The binder covers a largely helical surface of an AlpA family phage regulatory protein from Castellaniella. This patch lies mostly toward the target's C-terminus, with contributions from nearer its N-terminus, and sets an aspartate among mainly nonpolar side chains.

Target sequence: MSSVNTAQAVTLDNPLPAKGFSRQPAVRKFAGGVASSTLWLWVRQKKIPAPIKISPRVAAWRNEELHQWAADPLAWQAAHKGA

Starting antibody Fv: VH: QVQLQQPGAELVKPGASVKLSCKASGYTFTRYATNWVKQRPGQGLEWIGNVIPSNGATNYNEKFKNKATLTVDTSSSTAYMQLSSLTSDDSAFYYCVRQIRGILDYWGQGTLVTVSA VL: EIVMTQAAPSVPVTPGESVSISCRSSKSLLNGLLGTAVNWFLQRPGQSPQLLIYRASNRFSGVPDRFSGSGSETAFTLRTSRVEAEDVGVYYCMQGSQYPFTFGSGTKLELK

Predicted structure:
């Protein structure tokens, strides 16, 4: 048993609600703590689901799509890259 | 809390098939791909493939596409790997591993498959 | 497929020593999930592998802060300072940037 098991740890499980929408700060955390510029680059490259606009200045991601992506992003990219 | 439960051992005859199980608990099974990894005793690790529980889709390492078949039963949160036409080369530990965002974070304890006449 | 090379099959160490373990990929890993899809695992004797480092430099939950990862593109390093007896085992790097996922051959850390 190691004393380091009590150290502050960063878990990979940053769950989002099963349904509904998430805004960029929550999506960035869910994607592994990425910068805003990285998230938008991934959206442009179809490496992560694109948001929808819920108002002219507000983008939101569908939680169901984010969960599907997170399970296997490589498979997700392959399925969505054919455009 | 996150656990991937595997039987400890399977003893099988050459030419037979075996179906290995991996019971997931402590997480929402359909949110994560389940991967399988081979390790011969005292040797390195080889990725066999993965299965996406929400739709059953699979990705195989070409080396194993005619050896392994990956399936899931979402109602029991269990992943399966069937190994066919067993030979002594198939004697190894087989791990199931949870995947999130391309990262293999939690490993089962492995099943030792021994192929012996 | 991408080959992951760990040139040192073993590294003997004295407790308290700092150690680096190297891994090289045959192709750039920048186009994985951004942040370089390199994972490091420790397999202690008689146990299954456990994740130490993900995306080249991020420490996994419960991993002591004496472990760190660095590197970019094709060259990656796992470092552990002040080695302890519990650090004995085989260290594997892995790329998750493209299928098939591939592991290095392992570097065994053993006490002198």
């Amino acid at each position: 048993m190691s004393s380091v098991n009590t150290a502050q740890a960063v878990t990979l499980d940053n769950p989002l609600p099963a349904k509904g929408f998430s805004r960029q700060p929550a999506v960035r955390k869910f994607a592994g703590g990425v910068a805003s510029s990285t998230l938008w680059l991934w959206v442009r490259q179809k490496k992560i689901p694109a948001p929808i606009k819920i108002s002219p200045r507000v983008a939101a991601w569908r939680n169901e799509e984010l969960h599907q992506w997170a399970a296997d992003p490589l498979a997700w990219q392959a399925a969505h890259k054919g455009a | 809390q996150v656990q991937l439960q595997q039987p400890g051992a399977e003893l099988v005859k050459p030419g037979a098939s075996v179906k290995l199980s991996c019971k997931a608990s402590g997480y929402t099974f359909t949110r994560y791909a389940t991967n399988w990894v081979k390790q011969r005793p005292g040797q390195g690790l080889e990725w066999i493939g993965n299965v996406i529980p929400s739709n059953g889709a699979t990705n195989y390492n070409e080396k194993f596409k005619n050896k392994a078949t990956l399936t899931v039963d979402t109602s029991s949160s269990t992943a399966y790997m069937q190994l066919s036409s067993l030979t002594s080369d198939d004697s190894a530990f087989y791990y199931c591993v949870r995947q999130i965002r391309g990262i293999l974070d939690y490993w089962g304890q492995g099943t030792l498959v021994t192929v012996s006449a | 497929e991408i080959v992951m090379t760990q040139a040192a099959p073993s590294v003997p160490v004295t407790p308290g020593e700092s150690v680096s373990i190297s891994c090289r990929s045959s192709k750039s890993l920048l186009n994985g999930l951004l942040g370089t899809a390199v994972n490091w695992f420790l397999q202690r004797p008689g146990q299954s592998p456990q994740l130490l480092i993900y995306r080249a430099s991020n420490r996994f939950s419960g991993v002591p802060d004496r472990f760190s990862g660095s590197g970019s593109e094709t060259a990656f390093t796992l470092r552990t300072s002040r080695v302890e007896a519990e650090d004995v085992g085989v260290y594997y790097c892995m790329q998750g940037s493209q299928y098939p996922f591939t592991f290095g051959s392992g570097t065994k850390l053993e006490l002198k």

All structures and binding outcomes here are computer predictions, not measurements. HC and LC mark the binder's heavy and light chains, and residues without a prefix belong to the target. Numbering runs sequentially along each chain rather than by an antibody scheme.

At the start, HC N50, HC N59 and LC Y99 hydrogen-bond to D72, while CDR-H3 lies against L12, W69, A70 and P73. Each step is compared with the baseline, the best design so far.

### Step 1

With HC I100→L + LC G32→Q, the predicted interaction with the target suffers, so neither swap is kept. In CDR-H3, leucine meets L12 and A70 just as isoleucine does. The CDR-L1 glutamine grazes W42, where glycine has no steady contact. The binder shifts and LC R55 gains a salt bridge to D13, so the contacts do not explain the decline.

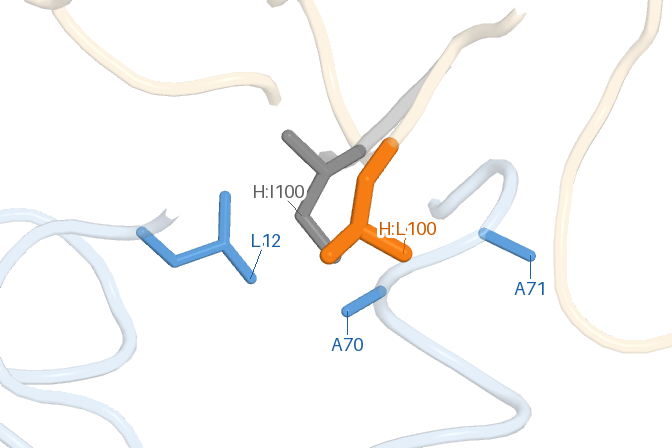
HC I100→L beside L12, A70 and A71, with the old side chain gray, the new one orange and target residues blue. In every panel, a dashed line is a polar contact in that particular model; the text follows the consensus of the predictions, so the two can differ.

### Step 2

Variant HC N50→Y + HC I100→K is modelled as a severely compromised binder and is dropped. It cannot be placed reliably on the target. Plausibly, tyrosine is too large to reproduce the asparagine's hydrogen bond to D72, or lysine's charge is unwelcome against nonpolar L12 and A70.

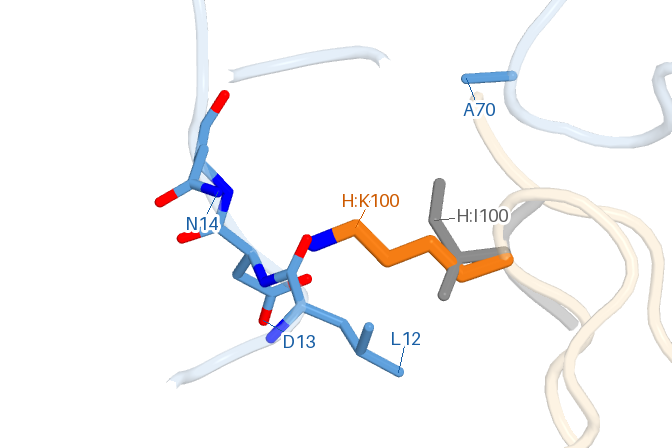
HC I100→K laid onto the earlier design's pose, near L12, D13, N14 and A70.

### Step 3

The binder is altered by HC R31→N + HC R101→Y, and its predicted grip loosens. In CDR-H1, asparagine retains the arginine's contact with H67. In CDR-H3, tyrosine preserves the hydrogen bonds to the F30 and A70 backbones and the packing against W69 and A70, but loses P73. That loss, or the removal of positive charge, may be the cost. The starting design remains the baseline.

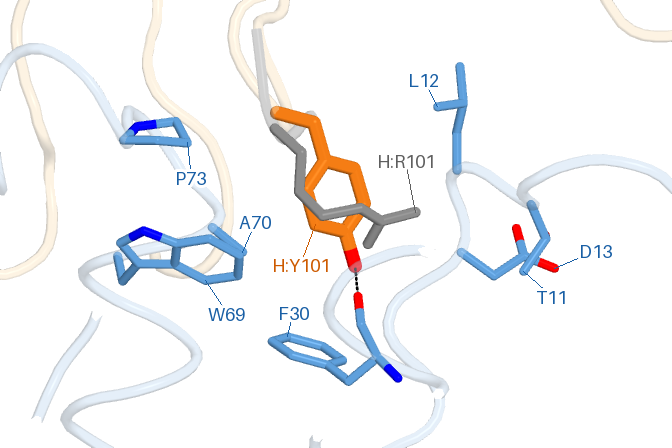
HC R101→Y among target residues including F30, W69, A70 and P73.

### Step 4

HC Y32→F + HC I52→F is predicted to be highly detrimental to binding, and the baseline stands. Before the swaps, HC Y32 brushes D13 and A71, while HC I52 rests on D72 and A75. The variant has no dependable pose, so its contacts cannot tell us whether the missing hydroxyl or the added ring matters.

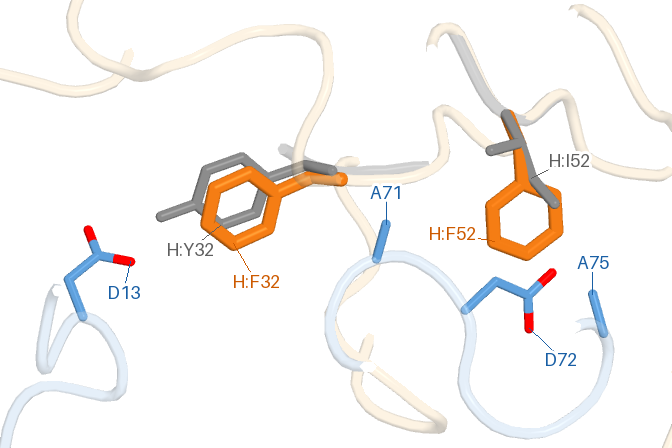
HC Y32→F + HC I52→F laid onto the earlier design's pose, with D13, A71, D72 and A75.

### Step 5

With HC I52→Y + HC R101→F, the predicted interaction benefits, and both swaps enter the baseline. In CDR-H2, tyrosine keeps D72 and A75, extends to Q68 and W76, and hydrogen-bonds to the Q68 backbone. HC F101 trades arginine's hydrogen bond to F30 for packing against it and gives up P73, but retains W69, A70 and the backbone bond to A70. HC Q99 also settles against D72.

The rings probably suit this aromatic, alanine-rich surface, with tyrosine offering a polar tip as well, although neither swap can be credited alone.

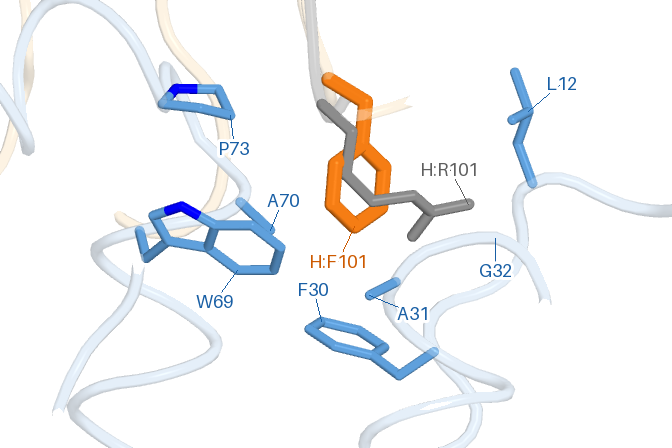
HC R101→F with target residues including F30, W69, A70 and P73.

### Step 6

Variant HC F101→G + LC S97→A is computed to be a much poorer binder and is set aside. Its placement is uncertain. The CDR-L3 serine only skims L74, whereas the phenylalanine covers F30, W69 and A70. Glycine removes that ring and may make CDR-H3 floppier, a plausible cause that this pair does not isolate.

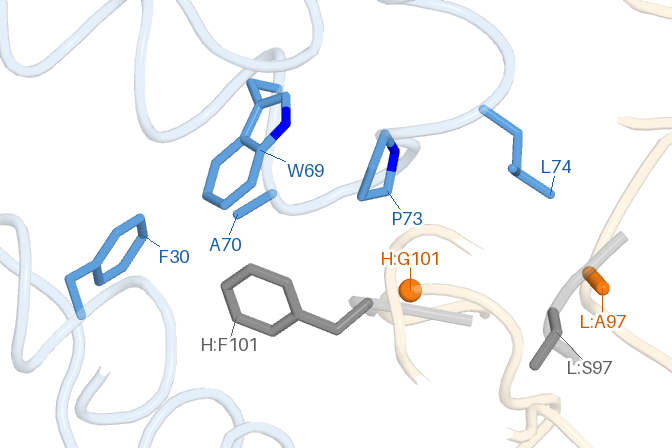
HC F101→G + LC S97→A with F30, W69, A70, P73 and L74.

### Step 7

The binder receives HC A33→S + HC G102→N, and its predicted grip tightens. In CDR-H1, serine keeps alanine's backbone hydrogen bond with A71 and adds both packing and a hydrogen bond to D72. A small hydroxyl seems well suited to reaching this carboxylate without crowding it. HC G102 lightly touches P73, while its replacement has no lasting contact, though it could affect loop shape. Both swaps are carried forward.

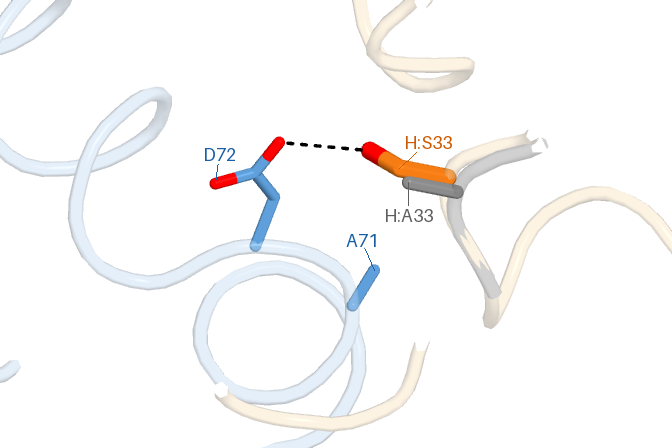
HC A33→S beside A71 and D72.

### Step 8

HC S33→N + HC I100→W is expected to harm binding greatly and is not adopted. Asparagine still hydrogen-bonds to A71 and D72, while tryptophan keeps L12 but leaves A70 for F30 and G32. The binder moves, and although HC N59 gains a bond to D72, the bonds from HC N50 to D72 and HC Y52 to Q68 disappear. Added bulk may push these partners out of alignment.

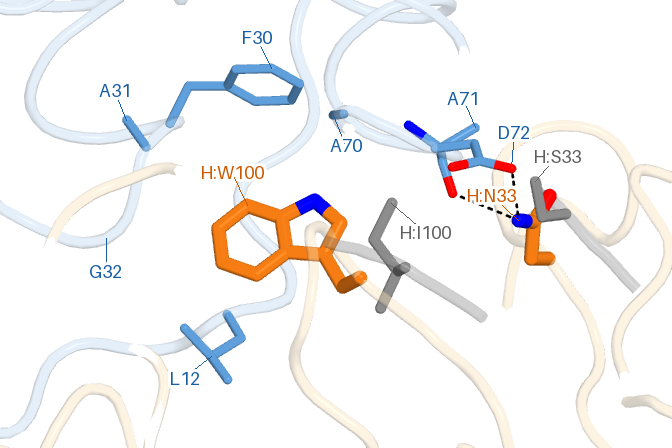
HC S33→N + HC I100→W with target residues including L12, F30, G32, A71 and D72.

### Step 9

With LC L33→I + LC F60→Y, the predicted interaction is essentially unaffected, and the baseline stays. LC L33 touches W42, K47 and P73, whereas isoleucine, in a shifted pose, keeps only K47. In CDR-L2, tyrosine meets L12 as phenylalanine does. These light-chain contacts appear to allow some variation.

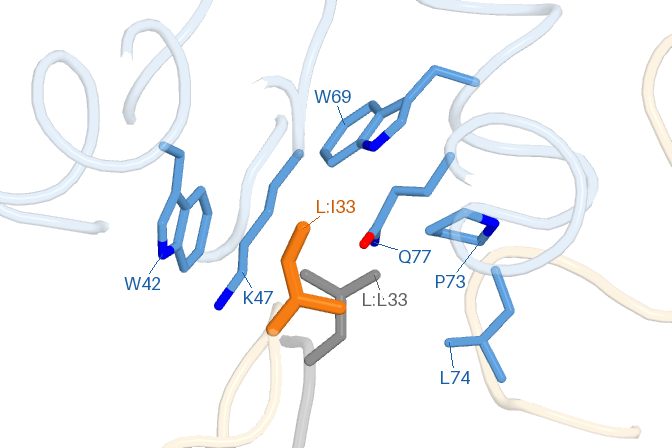
LC L33→I with target residues including W42, K47 and P73.

### Step 10

Variant LC R59→S + LC F60→I is modelled as roughly equivalent to the baseline and is not retained. Neither residue at LC position 59 steadily contacts the target. Isoleucine gives up the ring's contact with L12 and merely brushes Q8. As the pose changes, HC I103 and LC Y54 also leave L12, suggesting that full coverage of this leucine is dispensable.

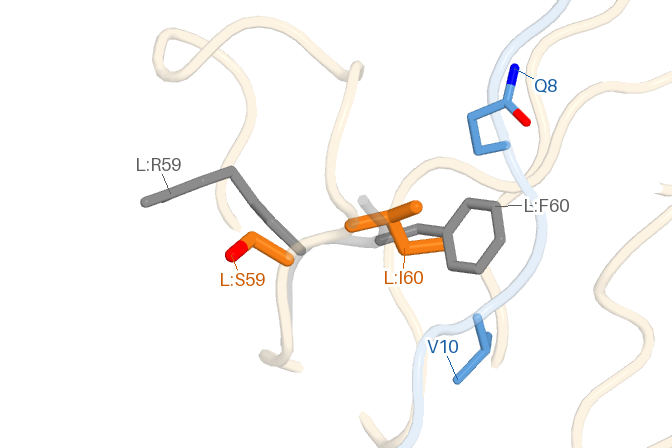
LC R59→S + LC F60→I near Q8 and V10, with the old binder laid onto the new pose.

### Step 11

The binder is changed by HC R31→A + HC S33→V, and its predicted grip loosens sharply. Alanine keeps H67 but no longer reaches A18. Valine rests against A71 without serine's hydrogen bonds to A71 and D72. In the shifted pose, HC N50 loses its bond to D72, and HC Y52 bonds to D72 instead of Q68. A branched, nonpolar group probably fits poorly beside the carboxylate. Both swaps are discarded.

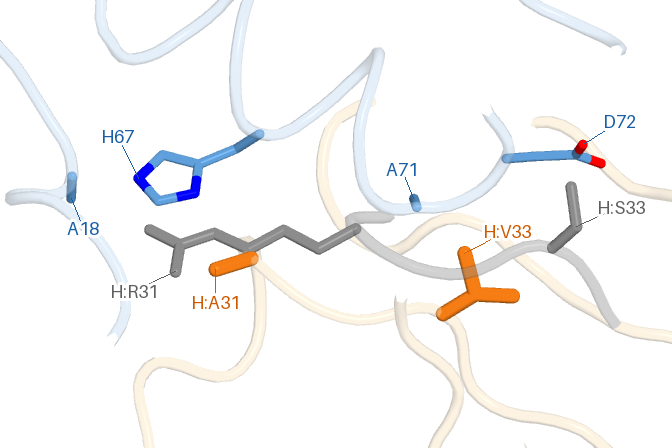
HC R31→A + HC S33→V with A18, H67, A71 and D72.

### Step 12

HC S33→H + HC N59→L is predicted to be very damaging to binding, leaving the baseline unchanged. No trustworthy pose emerges. In the baseline, HC N59 only grazes A75, while HC S33 bonds to A71 and D72. Crowding by the histidine ring is therefore a reasonable guess, though leucine may contribute.

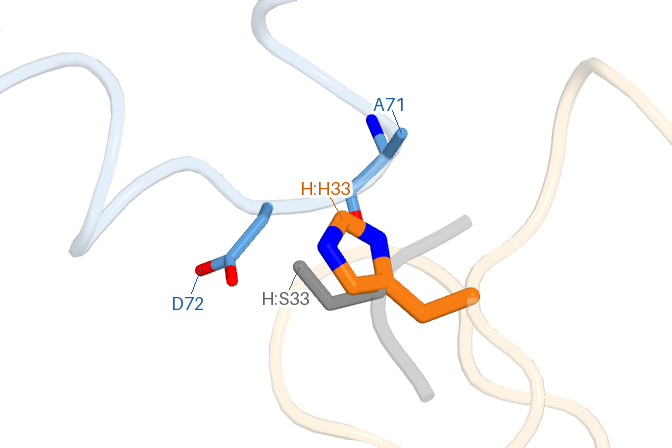
HC S33→H beside A71 and D72.

### Step 13

With HC Q99→Y + LC Y99→L, the predicted interaction suffers badly, and the pair is dropped. Both original residues hydrogen-bond to D72, and LC Y99 also lies against L74. The variant's geometry is unresolved, but leucine's side chain cannot donate a hydrogen bond, and tyrosine may be too bulky to stand in for glutamine.

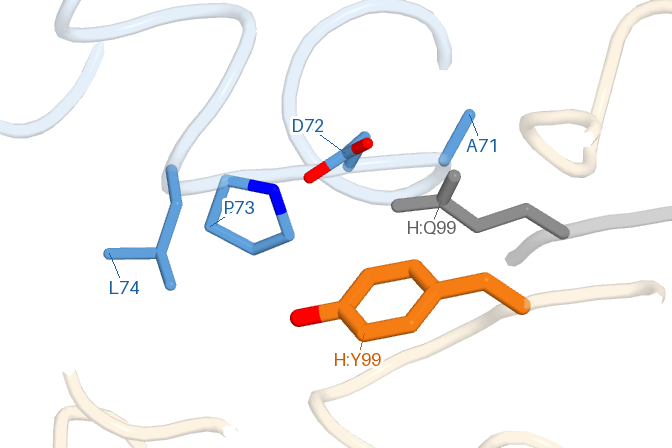
HC Q99→Y with A71, D72, P73 and L74.

### Step 14

Variant HC I100→W + HC F101→V is computed to be a far weaker binder and is not kept. Tryptophan again holds L12 and exchanges A70 for F30. Valine keeps W69 and A70 and picks up P73, but lacks the phenylalanine's reach to T11 and F30. The binder repositions, forming new hydrogen bonds while HC Y52 loses its packing against Q68 and W76. Bulk at one CDR-H3 position apparently cannot replace bulk at the next.

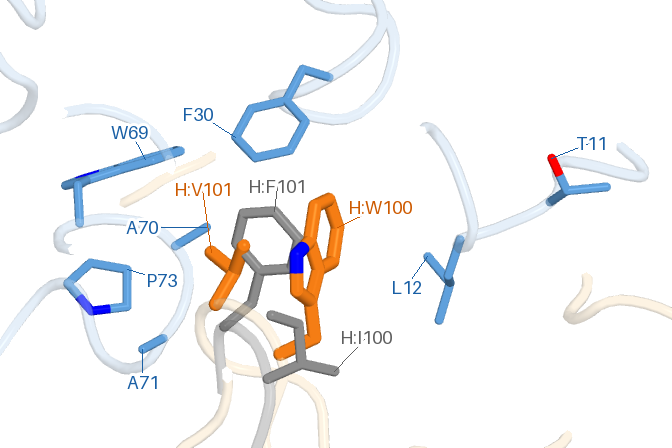
HC I100→W + HC F101→V with target residues including T11, L12, F30, W69 and A70.

### Step 15

The binder takes LC R55→P + LC Y99→F, and its predicted grip slackens greatly. Proline loses arginine's hydrogen bond and packing with T11, and may distort CDR-L2. Phenylalanine still meets L74 but lacks the hydroxyl that bonds to D72. The pose moves, and HC S33 also parts from D72. Either swap's lost polar contact could matter, and the baseline holds.

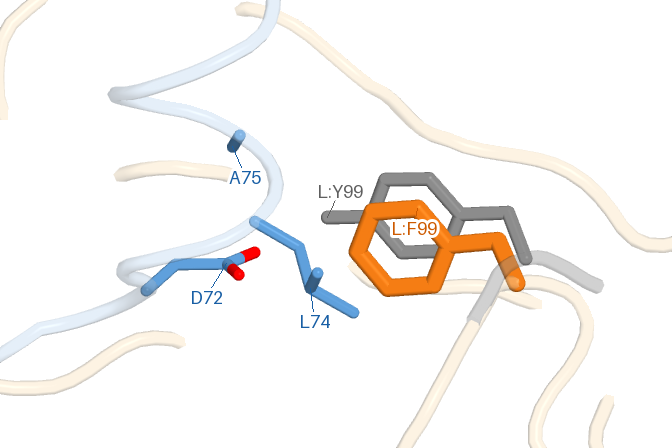
LC Y99→F beside D72, L74 and A75.

### Step 16

HC R31→L + HC F101→W is expected to be strongly detrimental to binding, so neither swap is adopted. Leucine retains H67 but loses A18. Tryptophan keeps W69 and A70, yet exchanges T11 and F30 for L12, A31 and G32. The binder shifts and HC S33 loses its hold on D72, so the larger ring may find new surface at the expense of the polar fit.

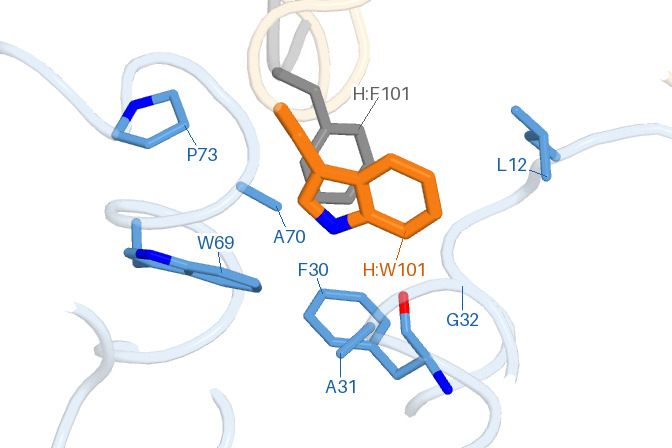
HC F101→W with target residues including L12, F30, A31, G32, W69 and A70.

### The final design

The best design is the baseline from step 7, carrying HC A33→S + HC I52→Y + HC R101→F + HC G102→N. It is predicted to bind far better than the starting design.

Final sequence: VH: QVQLQQPGAELVKPGASVKLSCKASGYTFTRYSTNWVKQRPGQGLEWIGNVYPSNGATNYNEKFKNKATLTVDTSSSTAYMQLSSLTSDDSAFYYCVRQIFNILDYWGQGTLVTVSA VL: EIVMTQAAPSVPVTPGESVSISCRSSKSLLNGLLGTAVNWFLQRPGQSPQLLIYRASNRFSGVPDRFSGSGSETAFTLRTSRVEAEDVGVYYCMQGSQYPFTFGSGTKLELK

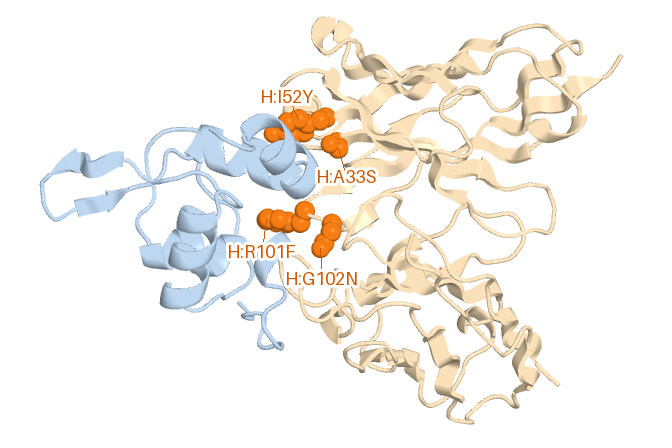
The whole final complex, with the target pale blue, the binder pale orange and side chains that differ from the start as orange spheres.

The predictions favor a binder that surrounds D72 with well-placed hydrogen-bond donors: a small serine at HC 33, together with HC N50, HC Q99 and LC Y99. Beside this polar center, they favor tyrosine at HC 52 to reach Q68 and W76, isoleucine at HC 100 against L12 and A70, and phenylalanine at HC 101 across T11, F30, W69 and A70. HC R31 and LC R55 also seem worth keeping, while LC positions 33, 59 and 60 tolerate the swaps tried.

Because swaps come in pairs, these single-position preferences remain inferences. The predictions argue against removing donors around D72, going larger than serine at HC 33, putting charge or tryptophan at HC 100, and shrinking or enlarging the phenylalanine at HC 101. On this surface, they favor new contacts that leave the hydrogen bonds around D72 intact.